# Pairing a minibinder with a STAS/SEC14 domain-containing protein

The edge of a β-strand poses a double problem: its backbone needs hydrogen-bond partners, while the greasy side chains around it need covering. Here an 89-residue minibinder meets such an edge, flanked by helices, on a STAS/SEC14 domain-containing protein from Hymenobacteraceae. All structures and binding outcomes below are computed, and none is measured.

Target sequence: MGYLTEENIKTGARAYTQALAEAGYKCVLNDTRLIIGSWDHSIDWVVNEWAPSAAKAGLKRFAMLANPESLGESSASTFLSEVKAFEARSFDNLDTARKWLAEAYTR

Starting binder: QYVRRRRVRLDIEDDDGRVVSVEAEIITIGGGGRAFKILRARVRARDKNGREISVLFFVPLLSDDDDDDDEAIELLRELIREFLRSLRQ

Here is the predicted structure of the unmutated complex.
């Protein structure tokens, strides 16, 4: 739980959206393997407020790198099951995440 | 709490000695000597088939030292290096 407050998550998520708008990129690699705290308290906001704004900014594919041993995996799994605004998947290694993101450039 | 943004240039050397230069940003949300950091980088590279791929990297990180970005920078460098290596496979 440490420093994963609702306010910190919102500040971070807004930075994600700003970066997407500035770059014009459609693929994100979000490496959460070092996050050990639950963020269940923010899932509703992230799914219902942040995700639509990120999709409007151009996000198409959102890959999460997750460590199955991490305590945050449960929050990530819930987020991934609820998000509808873009394609989102979890991966346990970079190579499979990269291959999935690369498919956006063959469509 | 406060928000600090730091831009850095990372040179990533792969196993073949090739160097890719990436602009990165570290966003620190901190107070009291501890911080939530978000590392971000825009990476544009070609895979082995010549396809250009553009990925925005985000690495959230909990830190015990809001003033020291060295660990964060090295984590981001290693992630991008691994990604670039994977593009050749």
């Amino acid at each position: 739980m440490g420093y994963l407050t609702e306010e910190n998550i919102k500040t971070g998520a807004r930075a994600y959206t700003q970066a997407l708008a500035e770059a014009g990129y459609k693929c994100v690699l979000n490496d959460t393997r070092l996050i050990i705290g639950s963020w269940d308290h923010s899932i509703d906001w992230v799914v219902n407020e942040w995700a639509p704004s990120a999709a409007k900014a151009g996000l198409k594919r959102f890959a999460m790198l997750a460590n199955p041993e991490s305590l945050g995996e449960s929050s990530a799994s819930t987020f991934l099951s609820e998000v509808k605004a873009f394609e989102a998947r979890s991966f346990d290694n970079l190579d499979t995440a990269r291959k999935w993101l690369a498919e956006a450039y063959t469509r | 709490q406060y928000v600090r943004r730091r831009r850095v240039r990372l040179d990533i050397e792969d196993d073949d000695g090739r160097v890719v230069s990436v602009e990165a940003e570290i966003i620190t949300i901190g107070g009291g000597g501890r911080a939530f950091k978000i590392l971000r980088a825009r990476v544009r590279a070609r895979d082995k088939n010549g396809r250009e791929i553009s990925v925005l990297f985000f690495v959230p990180l909990l830190s015990d030292d809001d003033d020291d970005d060295d660990e964060a920078i090295e984590l981001l460098r290693e992630l991008i290096r691994e990604f670039l290596r994977s593009l050749r496979q």

The binder's fourth strand pairs with the target's Cys27, Leu29 and Asp31. Its neighboring strands cover the target helix bearing Asn8 and Ala19, and its own helix lies against the target's Leu94 and Arg98. Each design is made from, and compared with, the best design so far. Substituted residues always belong to the binder.

## Leucine in place of Phe36, proline in place of Ser54

Together, these substitutions are predicted to enhance affinity. Leu36 touches the target's Leu4 and Asn8, as phenylalanine did. Pro54 keeps serine's contact with target Tyr25 and its backbone hydrogen bond to Tyr105, and now also rests against Tyr105. Proline may suit these aromatic neighbors, but neither substitution is tested alone. Both are carried forward.

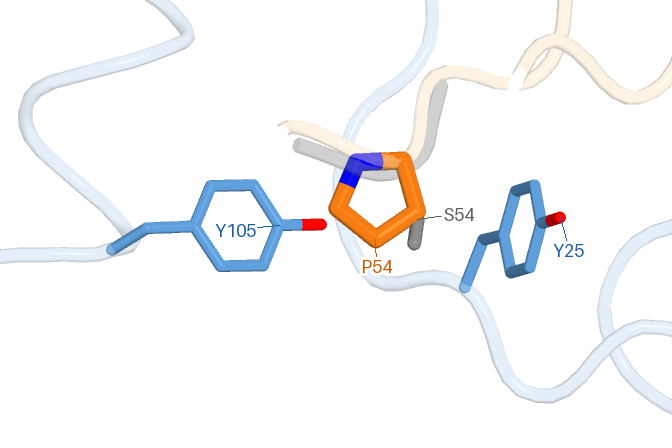
Proline in place of Ser54 beside Tyr25 and Tyr105, with the old side chain gray, the new one orange and target residues blue. Only one of the repeated predictions is pictured each time, with dashes for its possible hydrogen bonds; some don't hold up in repeat predictions, and the text doesn't count them.

## Isoleucine in place of Leu36

Predicted binding moves sharply downward. Ile36 keeps the target's Asn8 but loses Leu4. Isoleucine branches closer to the backbone than leucine, which probably limits its reach. Leu36 stays.

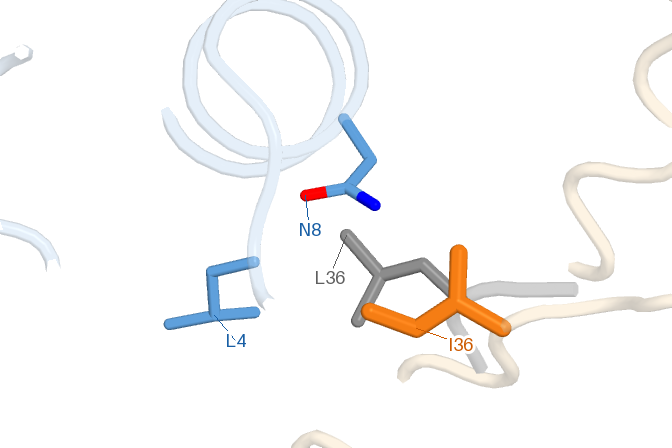
Isoleucine in place of Leu36, with target Leu4 and Asn8.

## Phenylalanine in place of Leu56

This substitution greatly weakens predicted affinity. The ring touches the same target residues, Ala19, Leu20, Tyr25 and Val28, and the strand pairing holds. Those contacts do not explain the loss, though a rigid ring may fit this hollow poorly. Leu56 stays.

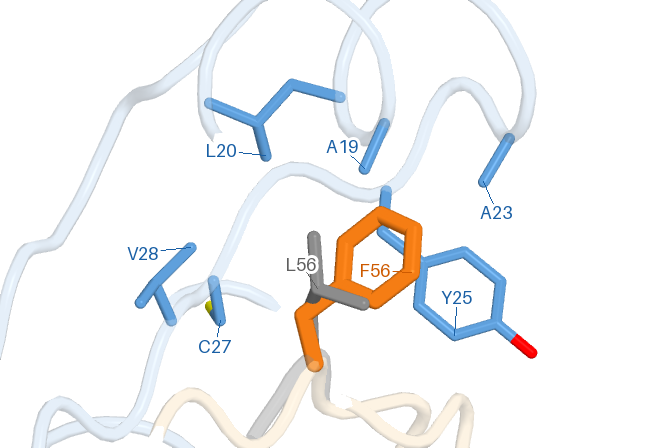
Phenylalanine in place of Leu56, with target Ala19, Leu20, Tyr25 and Val28.

## Asparagine in place of Glu52

In the modelled complex, this change is essentially affinity-neutral. Both side chains only graze the target's Tyr105, so the charge here seems to matter little. Glu52 is retained.

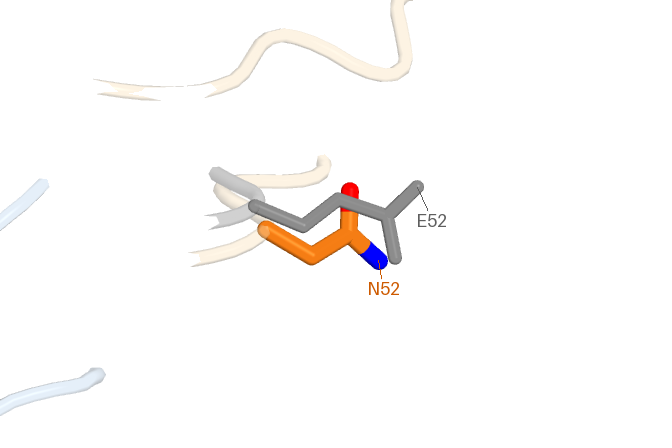
Asparagine in place of Glu52, with no target residue close enough to draw.

## Isoleucine in place of both Leu36 and Leu56

The direction for predicted binding is steeply downward. Ile36 again misses the target's Leu4, while Ile56 keeps the strand pairing but loses target Val28. Since Ile36 alone brings a large loss, the cost of Ile56 cannot be separated out. Both leucines stay.

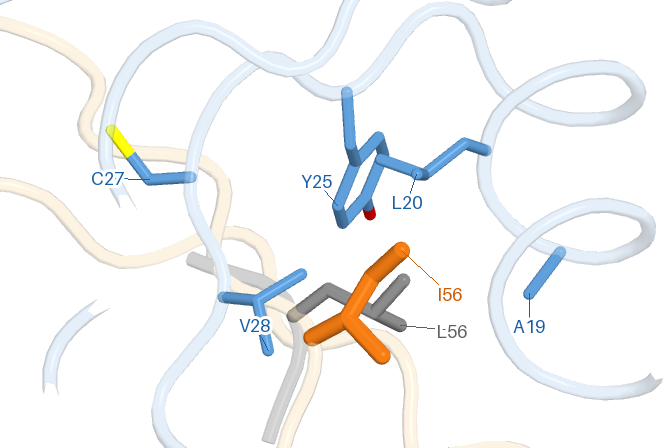
Isoleucine in place of Leu56, with target Ala19, Leu20, Tyr25 and Val28.

## Tryptophan in place of Phe58

Tryptophan here weakens computed affinity considerably. Phenylalanine lies against the target's Tyr16, Ala19 and Val28. The larger ring leaves Ala19, reaches Ala13, Asn30, Trp50 and Phe62, and its backbone adds a hydrogen bond to Asn30. Extra contact need not mean better fit: the bulk may disturb nearby packing, and binder Arg40 does lose its salt bridge to target Glu22. Phe58 stays.

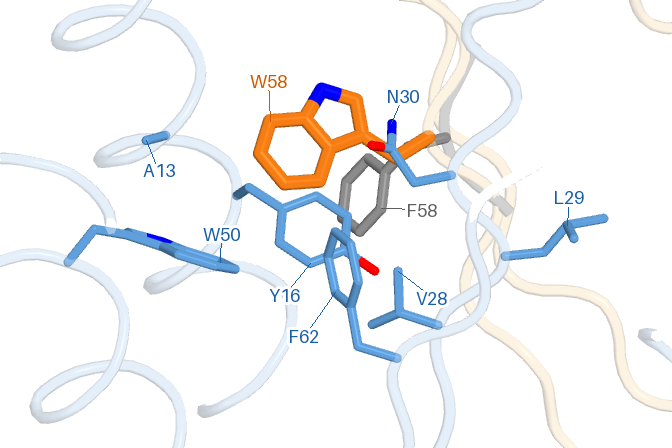
Tryptophan in place of Phe58, with target Ala13, Tyr16, Asn30, Trp50 and Phe62.

## Tyrosine in place of Gln1

For the complex, this is predicted to be a strongly affinity-reducing change. Like glutamine, tyrosine touches the target's Glu7 and hydrogen-bonds to Thr11, so its own contacts offer no explanation. Elsewhere, binder Ile38 loses target Tyr16, and the Arg40 salt bridge opens. Gln1 stays.

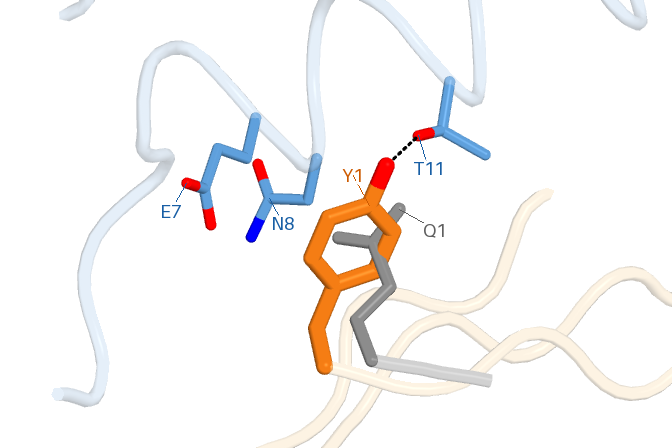
Tyrosine in place of Gln1, with target Glu7, Asn8 and Thr11.

## Glutamine in place of Leu36, leucine in place of Phe58

With this pair, predicted binding goes down. Gln36 still reaches the target's Leu4 and Asn8, but brings a polar amide to a greasy leucine. Leu58 keeps target Tyr16 and Val28 but loses Ala19, perhaps underfilling the space. Either could be responsible, and neither is kept.

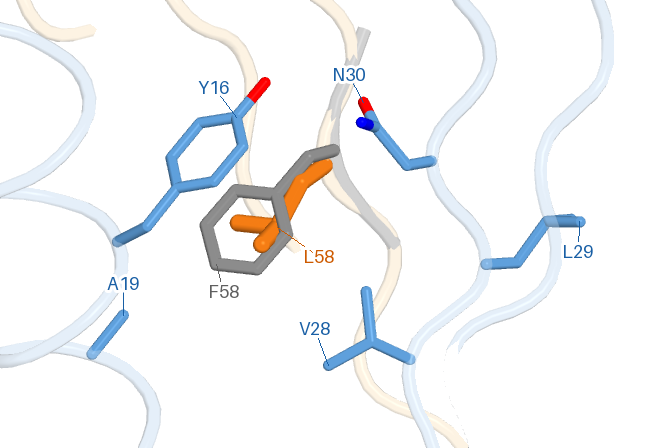
Leucine in place of Phe58, with target Tyr16, Ala19 and Val28.

## Isoleucine in place of Leu61

This substitution leaves predicted affinity about as it is. Either isomer touches Leu34 in a target loop, a contact that appears indifferent to branching. Leu61 is retained.

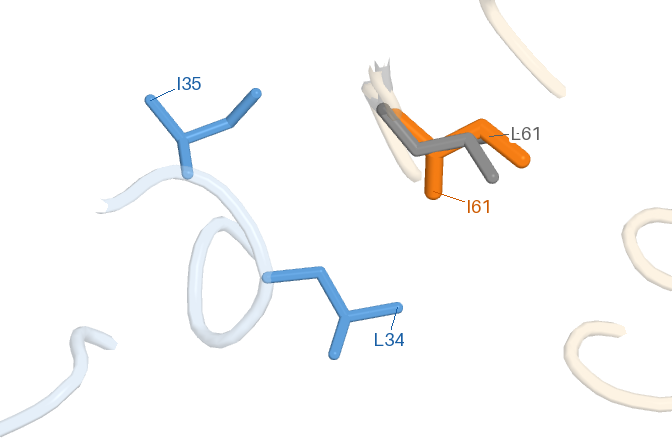
Isoleucine in place of Leu61, with target Leu34 and Ile35.

## Asparagine in place of Gln1

The model makes this a strongly affinity-reducing change. One methylene shorter, asparagine loses the hydrogen bond to the target's Thr11 and only brushes Glu7. Reach may matter, but tyrosine keeps that bond and also fares poorly, so the bond is not the whole explanation. Gln1 stays.

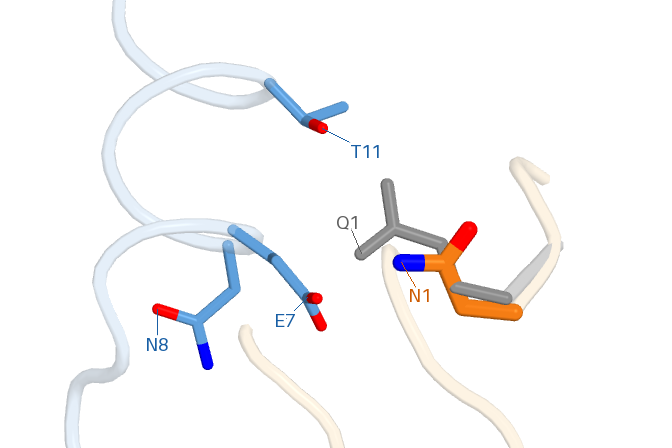
Asparagine in place of Gln1, with target Glu7, Asn8 and Thr11.

## Arginine in place of Glu82

Predicted binding moves upward. Glutamate on the binder's helix rests against the target's Leu94, whereas arginine scarcely meets it and forms no salt bridge. Elsewhere, binder Leu62 gains target Leu4, and binder Leu79 gains target Leu29. The charge reversal may help indirectly, perhaps because the target's Asp31 and Asp95 border this helix. Arg82 is carried forward.

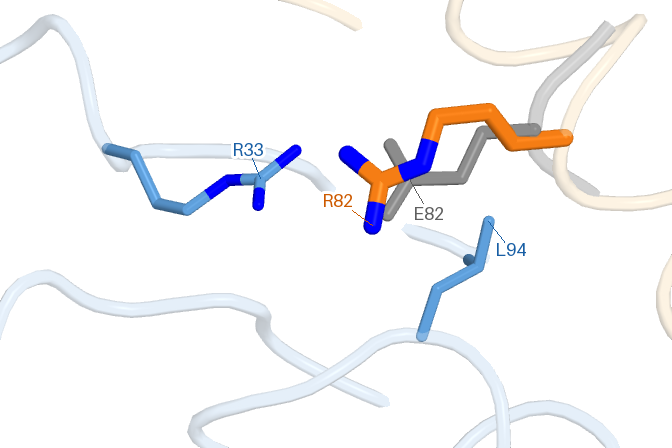
Arginine in place of Glu82, with target Arg33 and Leu94.

## Tryptophan in place of Phe58, with Arg82 present

The substitution greatly weakens predicted affinity in this background too. Tryptophan again reaches the target's Ala13, Trp50 and Phe62, now giving up both Ala19 and Val28. The recently gained contacts of binder Leu62 and Leu79 disappear. The repeat supports the inference that this ring is too large, and Phe58 stays.

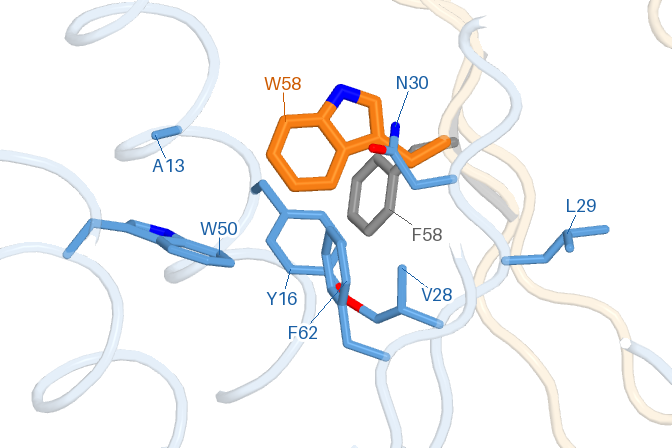
Tryptophan in place of Phe58, with target Ala13, Tyr16, Val28, Trp50 and Phe62.

## Glutamine in place of Arg34

This variant is predicted to be roughly affinity-neutral. Arginine, in a binder loop, touches the target's Gly2 and Tyr3, while glutamine keeps only Gly2. Neither the charge nor the Tyr3 contact seems essential. Arg34 is retained.

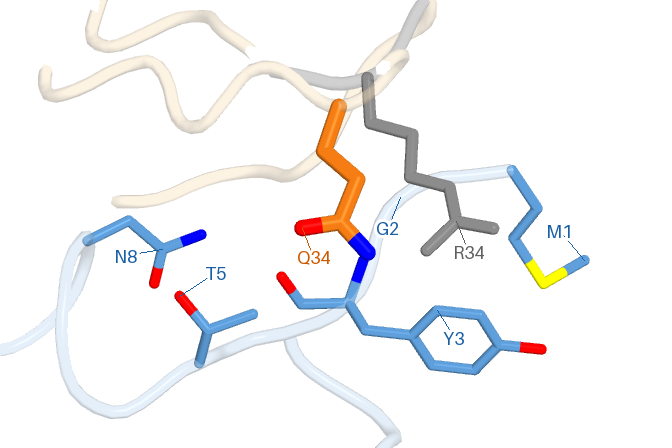
Glutamine in place of Arg34, with target Met1, Gly2 and Tyr3.

## Threonine in place of Pro60

Computed binding falls steeply. Proline touches the target's Thr32 and Ile35. Threonine keeps Ile35, loses Thr32 and gains a backbone hydrogen bond to Asp31. Further along the strand, binder Val55 loses target Val28 and Leu29, suggesting that proline's rigidity holds the strand in a useful shape. Pro60 stays.

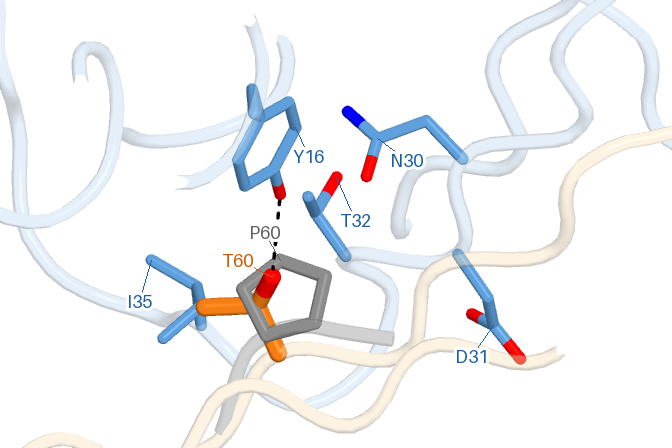
Threonine in place of Pro60, with target Asp31, Thr32 and Ile35.

## Leucine in place of both Ile29 and Ile53

This pair weakens predicted affinity by a wide margin. Leu29 still touches the target's Asn8 and Thr11, and Leu53 still touches Ala102 and Tyr105, but binder Gln1 loses its hold on target Glu7 and Thr11. Isoleucine's greater preference for strands may matter, though neither position is tested alone. Both isoleucines stay.

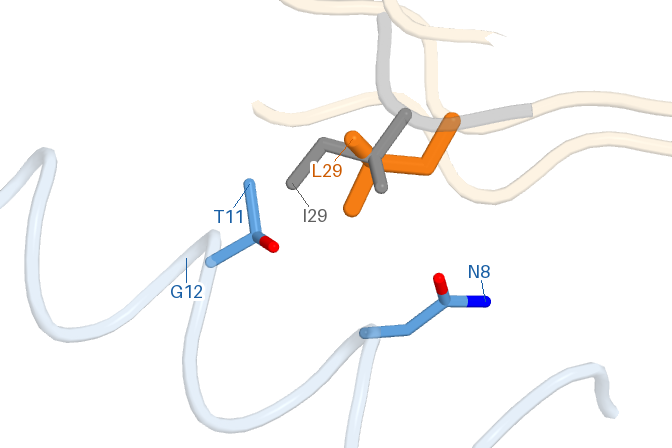
Leucine in place of Ile29, with target Asn8, Thr11 and Gly12.

## Serine in place of Arg40

In the modelled complex, this is an affinity-enhancing change. Arginine touches the target's Ala19 and forms a salt bridge with Glu22, while serine makes no lasting target contact. Binder Arg42 takes over the salt bridge, and binder Ile27 gains target Ala15. Removing one of two neighboring arginines may ease crowding and repulsion. Ser40 is carried forward.

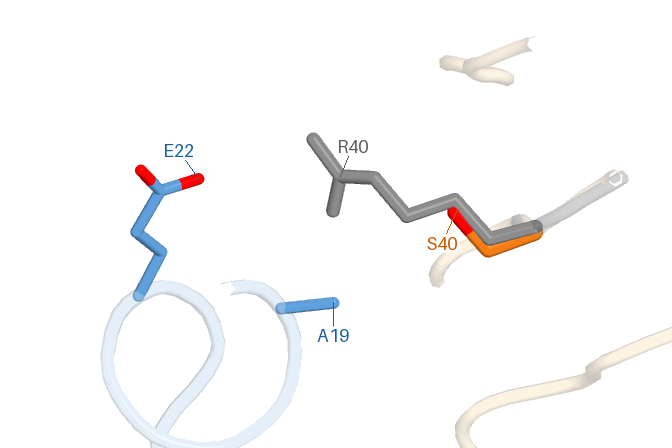
Serine in place of Arg40, with target Ala19 and Glu22.

## The resulting binder

The best design overall carries Leu36, Ser40, Pro54 and Arg82. It is predicted to bind far better than the starting binder, with a confidently modelled interface.

Final sequence: QYVRRRRVRLDIEDDDGRVVSVEAEIITIGGGGRALKILSARVRARDKNGREIPVLFFVPLLSDDDDDDDEAIELLRELIRRFLRSLRQ

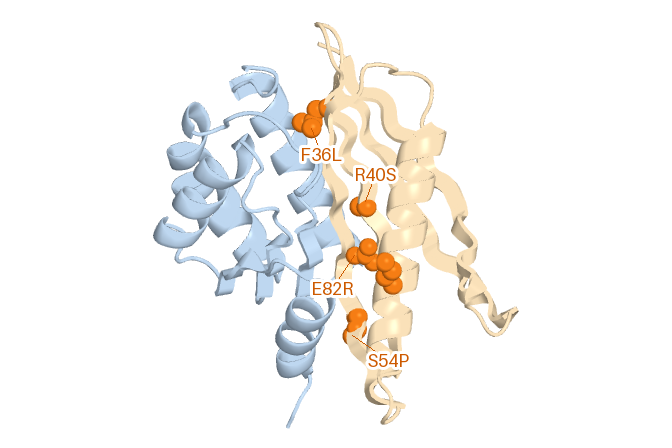
The whole final complex, with the target pale blue, the binder pale orange and side chains that differ from the start as orange spheres.

## What this target wants from a binder

The predictions favor a strand that pairs with the target's Cys27, Leu29 and Asp31 and carries closely fitted hydrophobic side chains. On the binder, that means leucine at 56 against target Leu20 and Val28, phenylalanine at 58 against target Tyr16, and proline at 60. Proline at 54, beside target Tyr25 and Tyr105, is favored together with leucine at 36, which reaches target Leu4.

Around this core, the models favor glutamine at binder position 1, the original isoleucines at 29 and 53, and a small residue at 40, leaving Arg42 to pair with target Glu22. Arginine is preferred to glutamate at 82. The binder's Leu79, Phe83, Ser86 and Leu87 cover the target's Leu94 and Arg98 region, but are never varied. Positions 34, 52 and 61 tolerate the substitutions tried.

The predictions argue against larger rings at 56 and 58, isoleucine at 36, threonine at 60, and tyrosine or asparagine at 1. At this site, side-chain shape appears to matter more than adding contacts.